A tyrosine on a loop, beside a run of strand residues and a short stretch of helix, marked this site on an Asp23/Gls24 family envelope stress response protein from Micromonospora. Every structure and binding outcome here was computed, and none was measured.

Target sequence: MTAHPPTVPGVALPEPIIDAATVARIATETARQVDGVCAVNPASVRLHDQSVGLDLHLITWYGHNVAAVAETVRAAVADRITTSTGLTVVTVTVTVDDLLVPGVDGG

The 72-residue starting minibinder, the first parent: QNYPMTIREAIEIAREKGSEELVRELRILRELLKITVEDPGEPKPEREIWQEFIQRRQEILIRGLKELLKKQ

The two are predicted to dock like this:
């Protein structure tokens, strides 16, 4: 119960809220659009102030240059998050966990 | 009918079929596929050499897996 005017709360109106879930959704959708990407786990997002770090895990399709796909994803996600949110992207770590290959059956 | 599988799944199939050599080779392939790329980037191995090795190896190993599964 403070006697002074609550000017500070009203003046300290927060920046627009870009939450981790929104960044994760944008990053994940961006990664899925890259040619050669089969699946993307939901991105891990670390937000601090105006900075963001991202961790992505991919499965890529057979027949693609795996390293090139990963680098394309890293660059595309970094660019899309920067342009869509204005946040400073400190790091985007892209790990390829597995490769999806043609099925093997007796037919 | 023709269902895609991961290398992890292929390893399990090779183990079940008793092909120790194919299991070892598929594990090597799977470790080569674990490519991590960061920004700002750390120095990276030459990606073209890595990719050529990965691509040649996966083609050989997939063919070997198909033969293992068809030979009873």
């Amino acid at each position: 119960m403070t006697a002074h005017p609550p000017t500070v709360p009203g003046v300290a109106l927060p920046e627009p809220i870009i939450d981790a879930a929104t960044v994760a959704r944008i990053a994940t959708e961006t990664a899925r659009q890259v040619d050669g990407v089969c699946a993307v786990n939901p991105a891990s997002v670390r937000l601090h102030d105006q900075s963001v770090g991202l961790d992505l895990h991919l499965i890529t399709w057979y027949g693609h240059n795996v390293a090139a796909v990963a680098e394309t994803v890293r660059a595309a996600v970094a660019d899309r998050i920067t342009t869509s949110t204005g946040l400073t992207v400190v790091t985007v770590t892209v790990t390829v966990d597995d490769l999806l290959v043609p099925g093997v059956d007796g037919g | 009918q023709n269902y895609p599988m991961t290398i992890r799944e292929a390893i399990e199939i090779a183990r079940e079929k008793g092909s120790e050599e194919l299991v070892r080779e598929l594990r090597i392939l799977r470790e080569l596929l674990k490519i991590t790329v960061e920004d700002p980037g750390e120095p990276k191995p030459e990606r073209e050499i890595w990719q050529e090795f990965i691509q040649r190896r996966q083609e050989i190993l997939i063919r070997g897996l198909k033969e293992l599964l068809k030979k009873q």

Binder residues 3–8 ran along target Asp98 to Gly103, and binder residues 35–39 paired with the target strand from Val92 to Val96. Each variant was compared with its parent, the best design so far. All mutations were in the binder.

When alanine in place of Met5, arginine in place of Leu33, tyrosine in place of Leu65 and isoleucine in place of Lys70 were modeled, the complex was destabilized. No reliable pose emerged. Leu33 had rested against target Val66 and Leu99, a nonpolar patch probably unsuited to arginine.

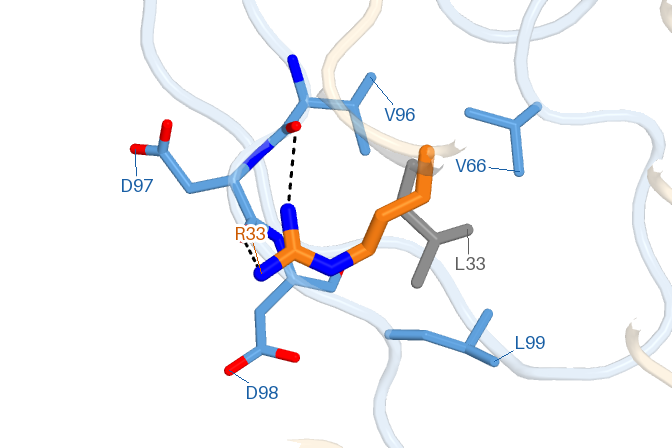
Arginine (orange) in place of Leu33 (gray), with target Val66, Val96 and Leu99 in blue. Throughout, dashed lines are the polar contacts of just the one model drawn; the text counts only contacts that most of the models share.

Valine in place of Ile7, glutamate in place of Pro40, arginine in place of Lys70 and asparagine in place of Lys71 were predicted to be neutral together. Val7 shifted its packing from target Val101 to Leu99 but kept the backbone hydrogen bonds to target Asp98 and Leu99. The parent stayed.

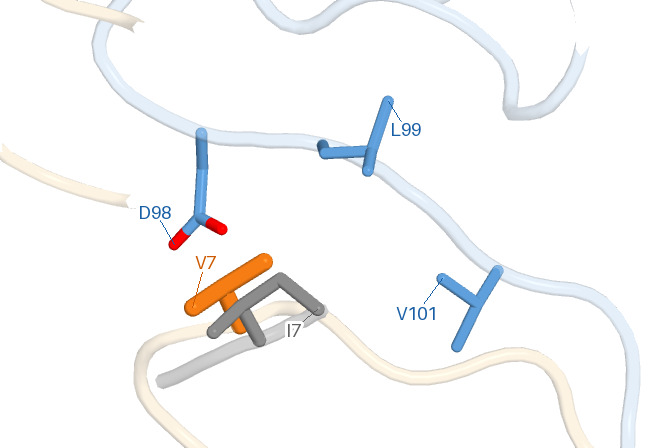
Valine in place of Ile7, with target Asp98, Leu99 and Val101.

With lysine in place of Gln1, tyrosine in place of Pro4, valine in place of Met5 and phenylalanine in place of Gln51, predicted binding roughly matched that of the parent, which was retained. Tyr4 added packing on target Val101 and Pro102, while Val5 left target Val104, perhaps an even trade.

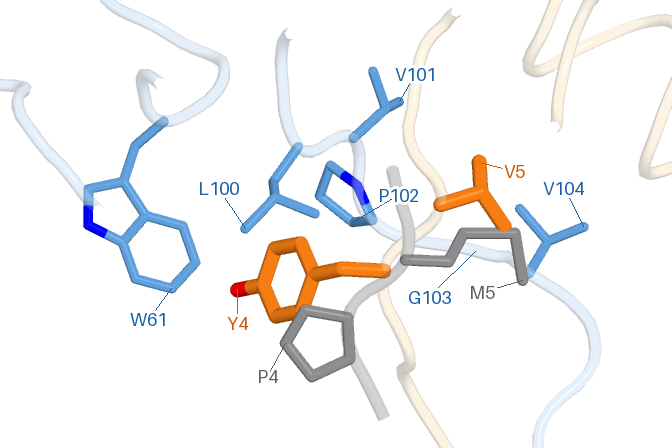
Tyrosine in place of Pro4 and valine in place of Met5, with target Trp61 and Leu100 to Val104.

The computed call for valine in place of Pro4, methionine in place of Arg30, valine in place of Ile35 and aspartate in place of Glu59 was no change, leaving the parent standing. Positions 4, 35 and 59 released target Trp61, Val66 and Tyr62 respectively, so those contacts seemed replaceable.

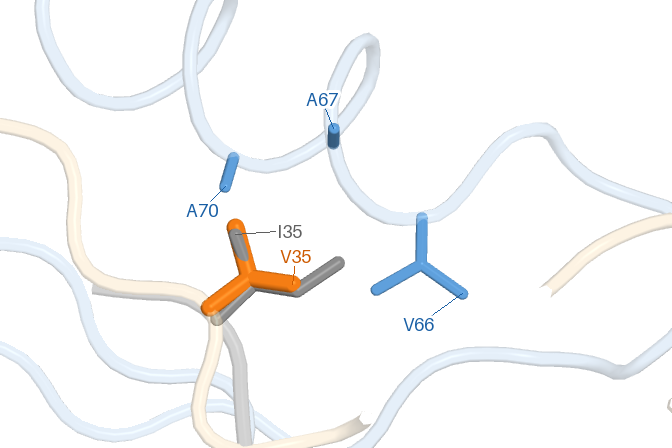
Valine in place of Ile35, with target Val66, Ala67 and Ala70.

The predicted outcome of valine in place of Ile7, tyrosine in place of Arg30, histidine in place of Ile62 and methionine in place of Leu69 was a gain in binding. This became the parent. Tyr30 lay against target Asp98, whereas arginine had only grazed target Asp97. The broad ring may have helped, though no mutation was tested alone.

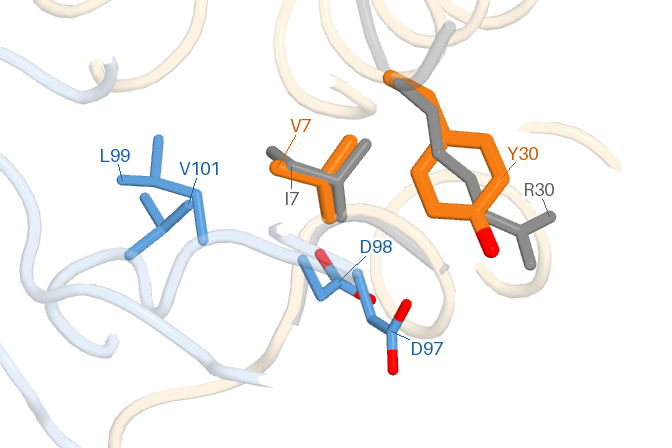
Valine in place of Ile7 and tyrosine in place of Arg30, with target Asp97 to Leu99.

Modeling alanine in place of Val7, arginine in place of Lys34 and glutamate in place of Pro40 destabilized the complex. Its pose was uncertain. Alanine was possibly too small to cover target Leu99 or Val101, as valine and isoleucine respectively had.

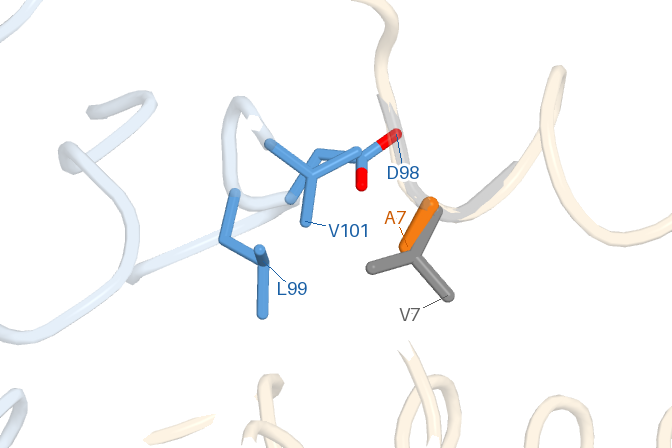
Alanine in place of Val7, with target Asp98, Leu99 and Val101.

Asparagine in place of Gln1, isoleucine in place of Arg47 and alanine in place of His62 were neutral for predicted binding and were not kept. Ala62 lost histidine's contact with target Pro102, while Ile47 settled against target Ala67, possibly compensating.

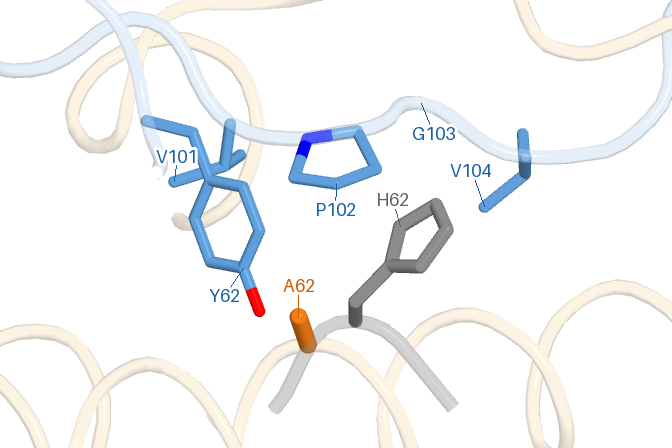
Alanine in place of His62, with target Tyr62 and Pro102.

With proline in place of both Tyr3 and Thr36, and aspartate in place of Gln51, the variant was predicted to bind more tightly and became the parent. Position 36 gave up hydrogen bonding to target Thr95, and position 51 to target Asn65 and Val66, so the contacts did not explain the gain. The prolines may have stiffened their loops.

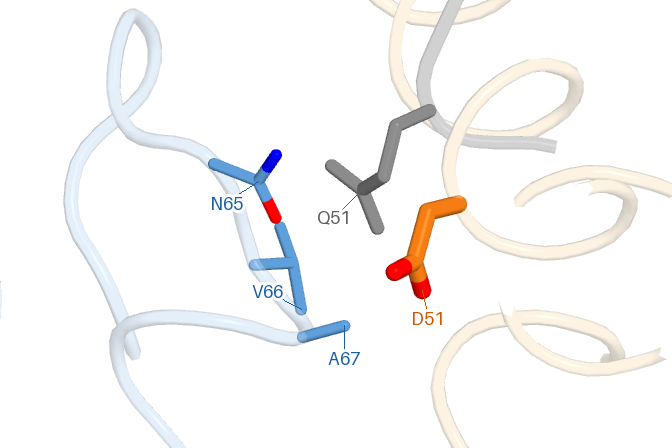
Aspartate in place of Gln51, with target Asn65 to Ala67.

The computed call for glycine in place of both Pro3 and Pro36, with glutamine in place of Val37, was a loss. Val37 had nestled against target Ala70 and Glu71 while pairing with the target backbone at Val94. Gln37 moved to target Thr95 and Val96, suggesting that a more flexible, more polar loop slipped along the strand.

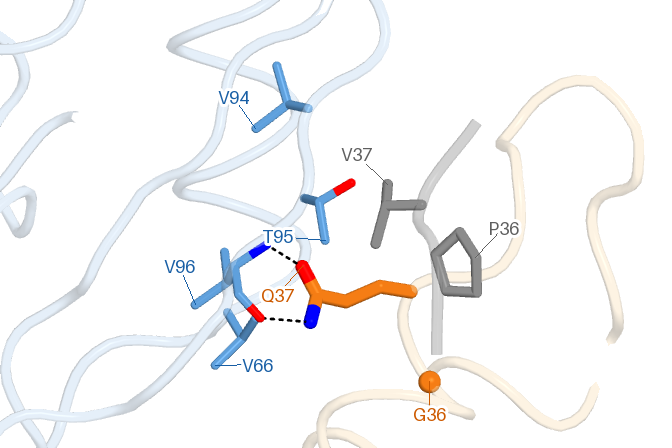
Glutamine in place of Val37 and glycine in place of Pro36, with target Val94 to Val96 and the parent overlaid on the new pose.

The predicted outcome of leucine in place of Val7, asparagine in place of Arg47, glutamate in place of Gln58 and valine in place of His62 was a loss of binding. Leu7 kept valine's contacts, but Glu58 lost a hydrogen bond to the target backbone at His64, perhaps because a carboxylate lacks glutamine's donor group.

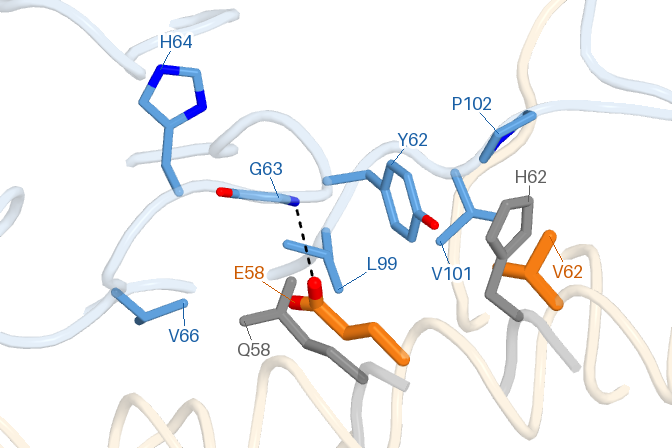
Glutamate in place of Gln58 and valine in place of His62, with target Tyr62 to His64.

When methionine in place of Arg8, proline in place of Leu33, lysine in place of Pro40 and arginine in place of Lys66 were modeled, the complex was greatly destabilized. The binder could not be placed reliably. Leu33 had bridged target Val66, Val96, Asp98 and Leu99; proline probably removed that packing and distorted the binder's second helix.

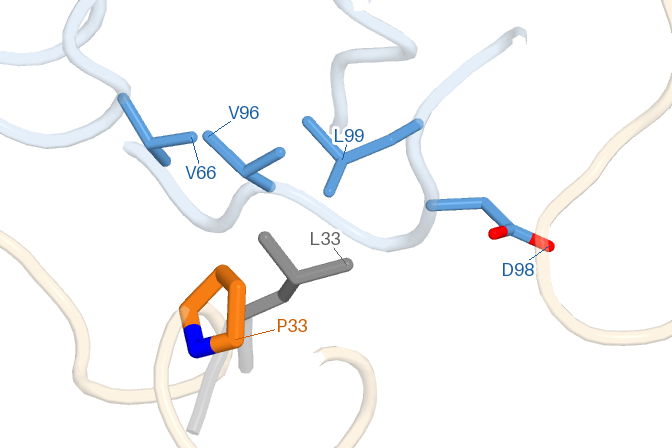
Proline in place of Leu33, with target Val66, Val96, Asp98 and Leu99.

Arginine in place of Asn2, asparagine in place of Arg8, tyrosine in place of Gln55 and phenylalanine in place of Leu65 were predicted to be detrimental together. Arg2 only brushed target Gly103, where asparagine had packed, and position 8 lost its backbone hydrogen bond to target Asp98. Both changes may have loosened the binder's N-terminal segment.

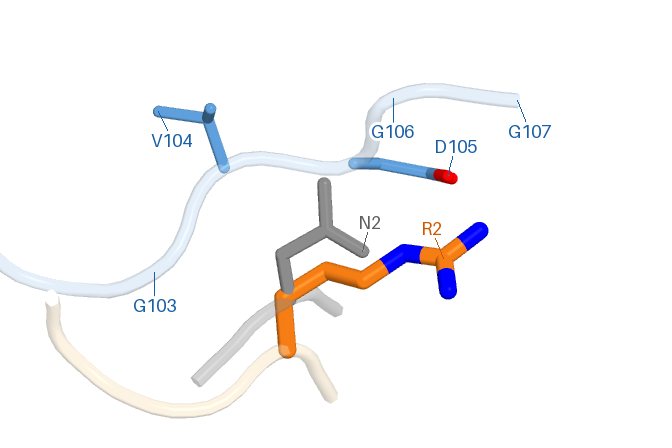
Arginine in place of Asn2, with target Gly103 to Gly107.

With leucine in place of Asn2, alanine in place of Tyr30, leucine in place of Ile35 and aspartate in place of Glu38, modeled binding was looser. Ala30 no longer reached target Asp98, and the shorter Asp38 lost the hydrogen bond to target Thr93. These losses apparently outweighed new backbone pairing between Leu2 and target Val104.

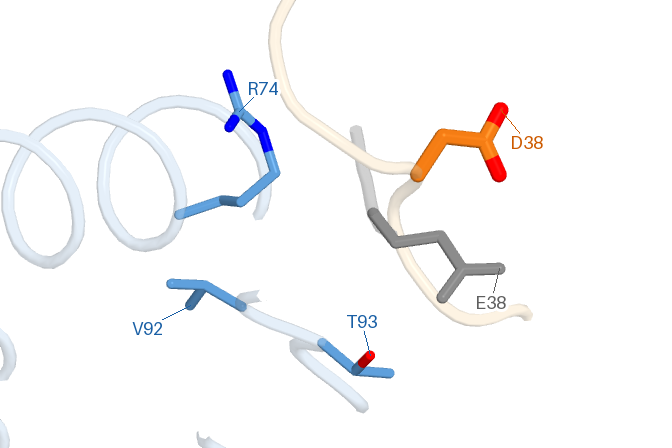
Aspartate in place of Glu38, with target Arg74, Val92 and Thr93.

The computed call for isoleucine in place of Val7, methionine in place of Lys34, phenylalanine in place of Val37 and lysine in place of Leu61 was a large loss. No trustworthy pose remained. Ile7 had been tolerated earlier, so a likelier cause was phenylalanine crowding valine's space beside target Ala70 and Glu71.

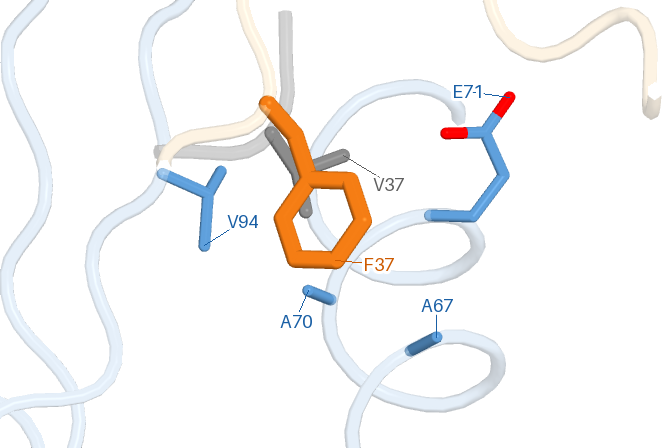
Phenylalanine in place of Val37, with target Ala70, Glu71 and Val94.

The predicted outcome of leucine in place of both Tyr30 and Val37, aspartate in place of Glu59 and lysine in place of Leu61 was weaker binding. Leu30 still met target Asp98, but Leu37 held none of valine's contacts, and binder Glu38 left target Thr93. Compact, strand-favoring valine seemed the better fit.

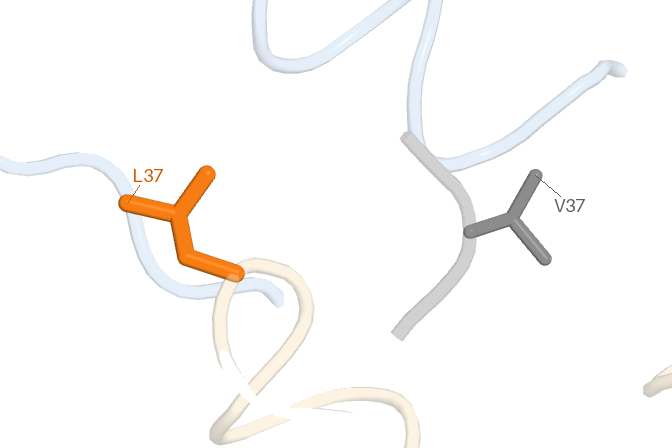
Leucine in place of Val37, with the parent overlaid on the new pose and no target residue near enough to draw.

Modeling serine in place of Asn2, lysine in place of Arg8 and asparagine in place of Leu61 greatly stabilized the complex, giving a new parent. Ser2 traded packing on target Gly103 for backbone pairing with target Val104. Lys8 kept the backbone bond to target Asp98, which also gained a hydrogen bond from binder Thr6, while Asn61 let go of target Val101. Leu2 had made the same pairing in a weaker variant, so that bond alone did not ensure a gain.

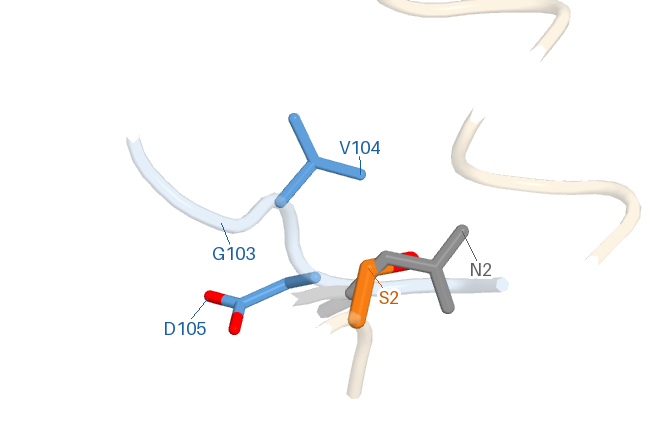
Serine in place of Asn2, with target Gly103 to Asp105.

Glutamate in place of Lys34, glutamine in place of Glu38 and arginine in place of Lys70 were predicted to be strongly detrimental together. The pose was unresolved. Lys34 had hydrogen-bonded to the target backbone at Asp97, and Glu38 to target Thr93. Glutamate near the target's Asp97 and Asp98 plausibly introduced repulsion.

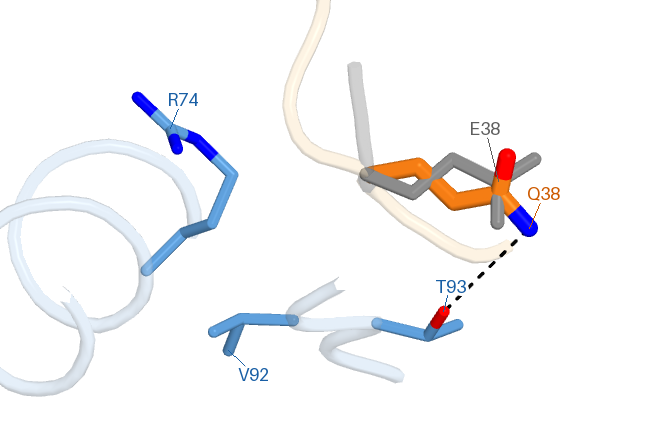
Glutamine in place of Glu38, with target Arg74, Val92 and Thr93.

With glutamate in place of Lys8, lysine in place of Leu29 and arginine in place of Asp39, predicted binding was far looser. No dependable pose was found. In the parent's geometry, each charge looked unfavorable: Glu8 near target Asp98, Arg39 near target Arg74, and Lys29 where leucine had covered target Tyr62 and Leu99.

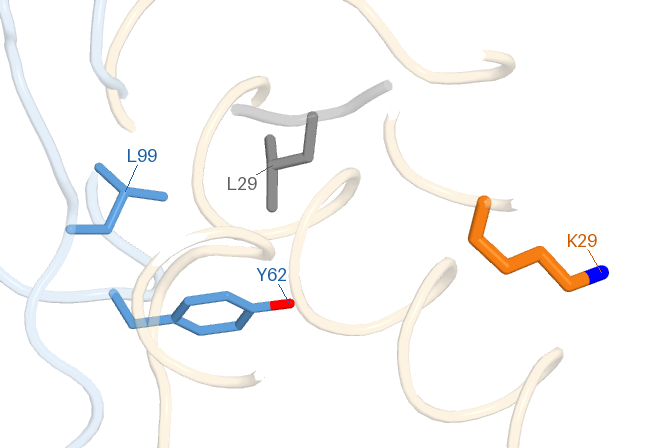
Lysine in place of Leu29, laid onto the parent's pose, with target Tyr62 and Leu99.

The best design was the variant that introduced Ser2, Lys8 and Asn61: QSPPMTVKEAIEIAREKGSEELVRELRILYELLKIPVEDPGEPKPEREIWDEFIQRRQEINHRGLKELMKKQ

It also inherited Pro3, Val7, Tyr30, Pro36, Asp51, His62 and Met69. Its interface was confidently modeled, and its predicted binding far exceeded that of the starting design.

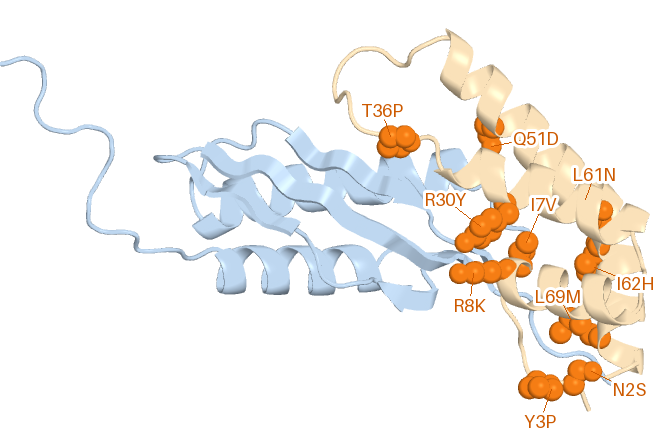
The final complex, with the target pale blue, the binder pale orange and side chains changed from the start as orange spheres.

Because mutations came in groups, preferences at single positions remained inferences. The predictions favored backbone pairing from binder positions 2, 5, 7 and 37 to target Val104, Val101, Leu99 and Val94, respectively. Around this they favored nonpolar packing: valine or isoleucine at binder position 7, leucines at 29 and 33 over target Tyr62, Val66 and Leu99, and valine at 37 against the target helix. The preferred polar groups on the binder were lysine or arginine at 8, tyrosine at 30 and lysine at 34 near target Asp97 and Asp98, glutamate at 38 for target Thr93, and glutamine at 58 for the target backbone at Gly63 and His64. The predictions disfavored variants with charge at binder position 29 or 33, proline at 33, alanine at 7, larger residues at 37, glycines at 3 and 36, or acids at 8 or 34 near the target's paired aspartates.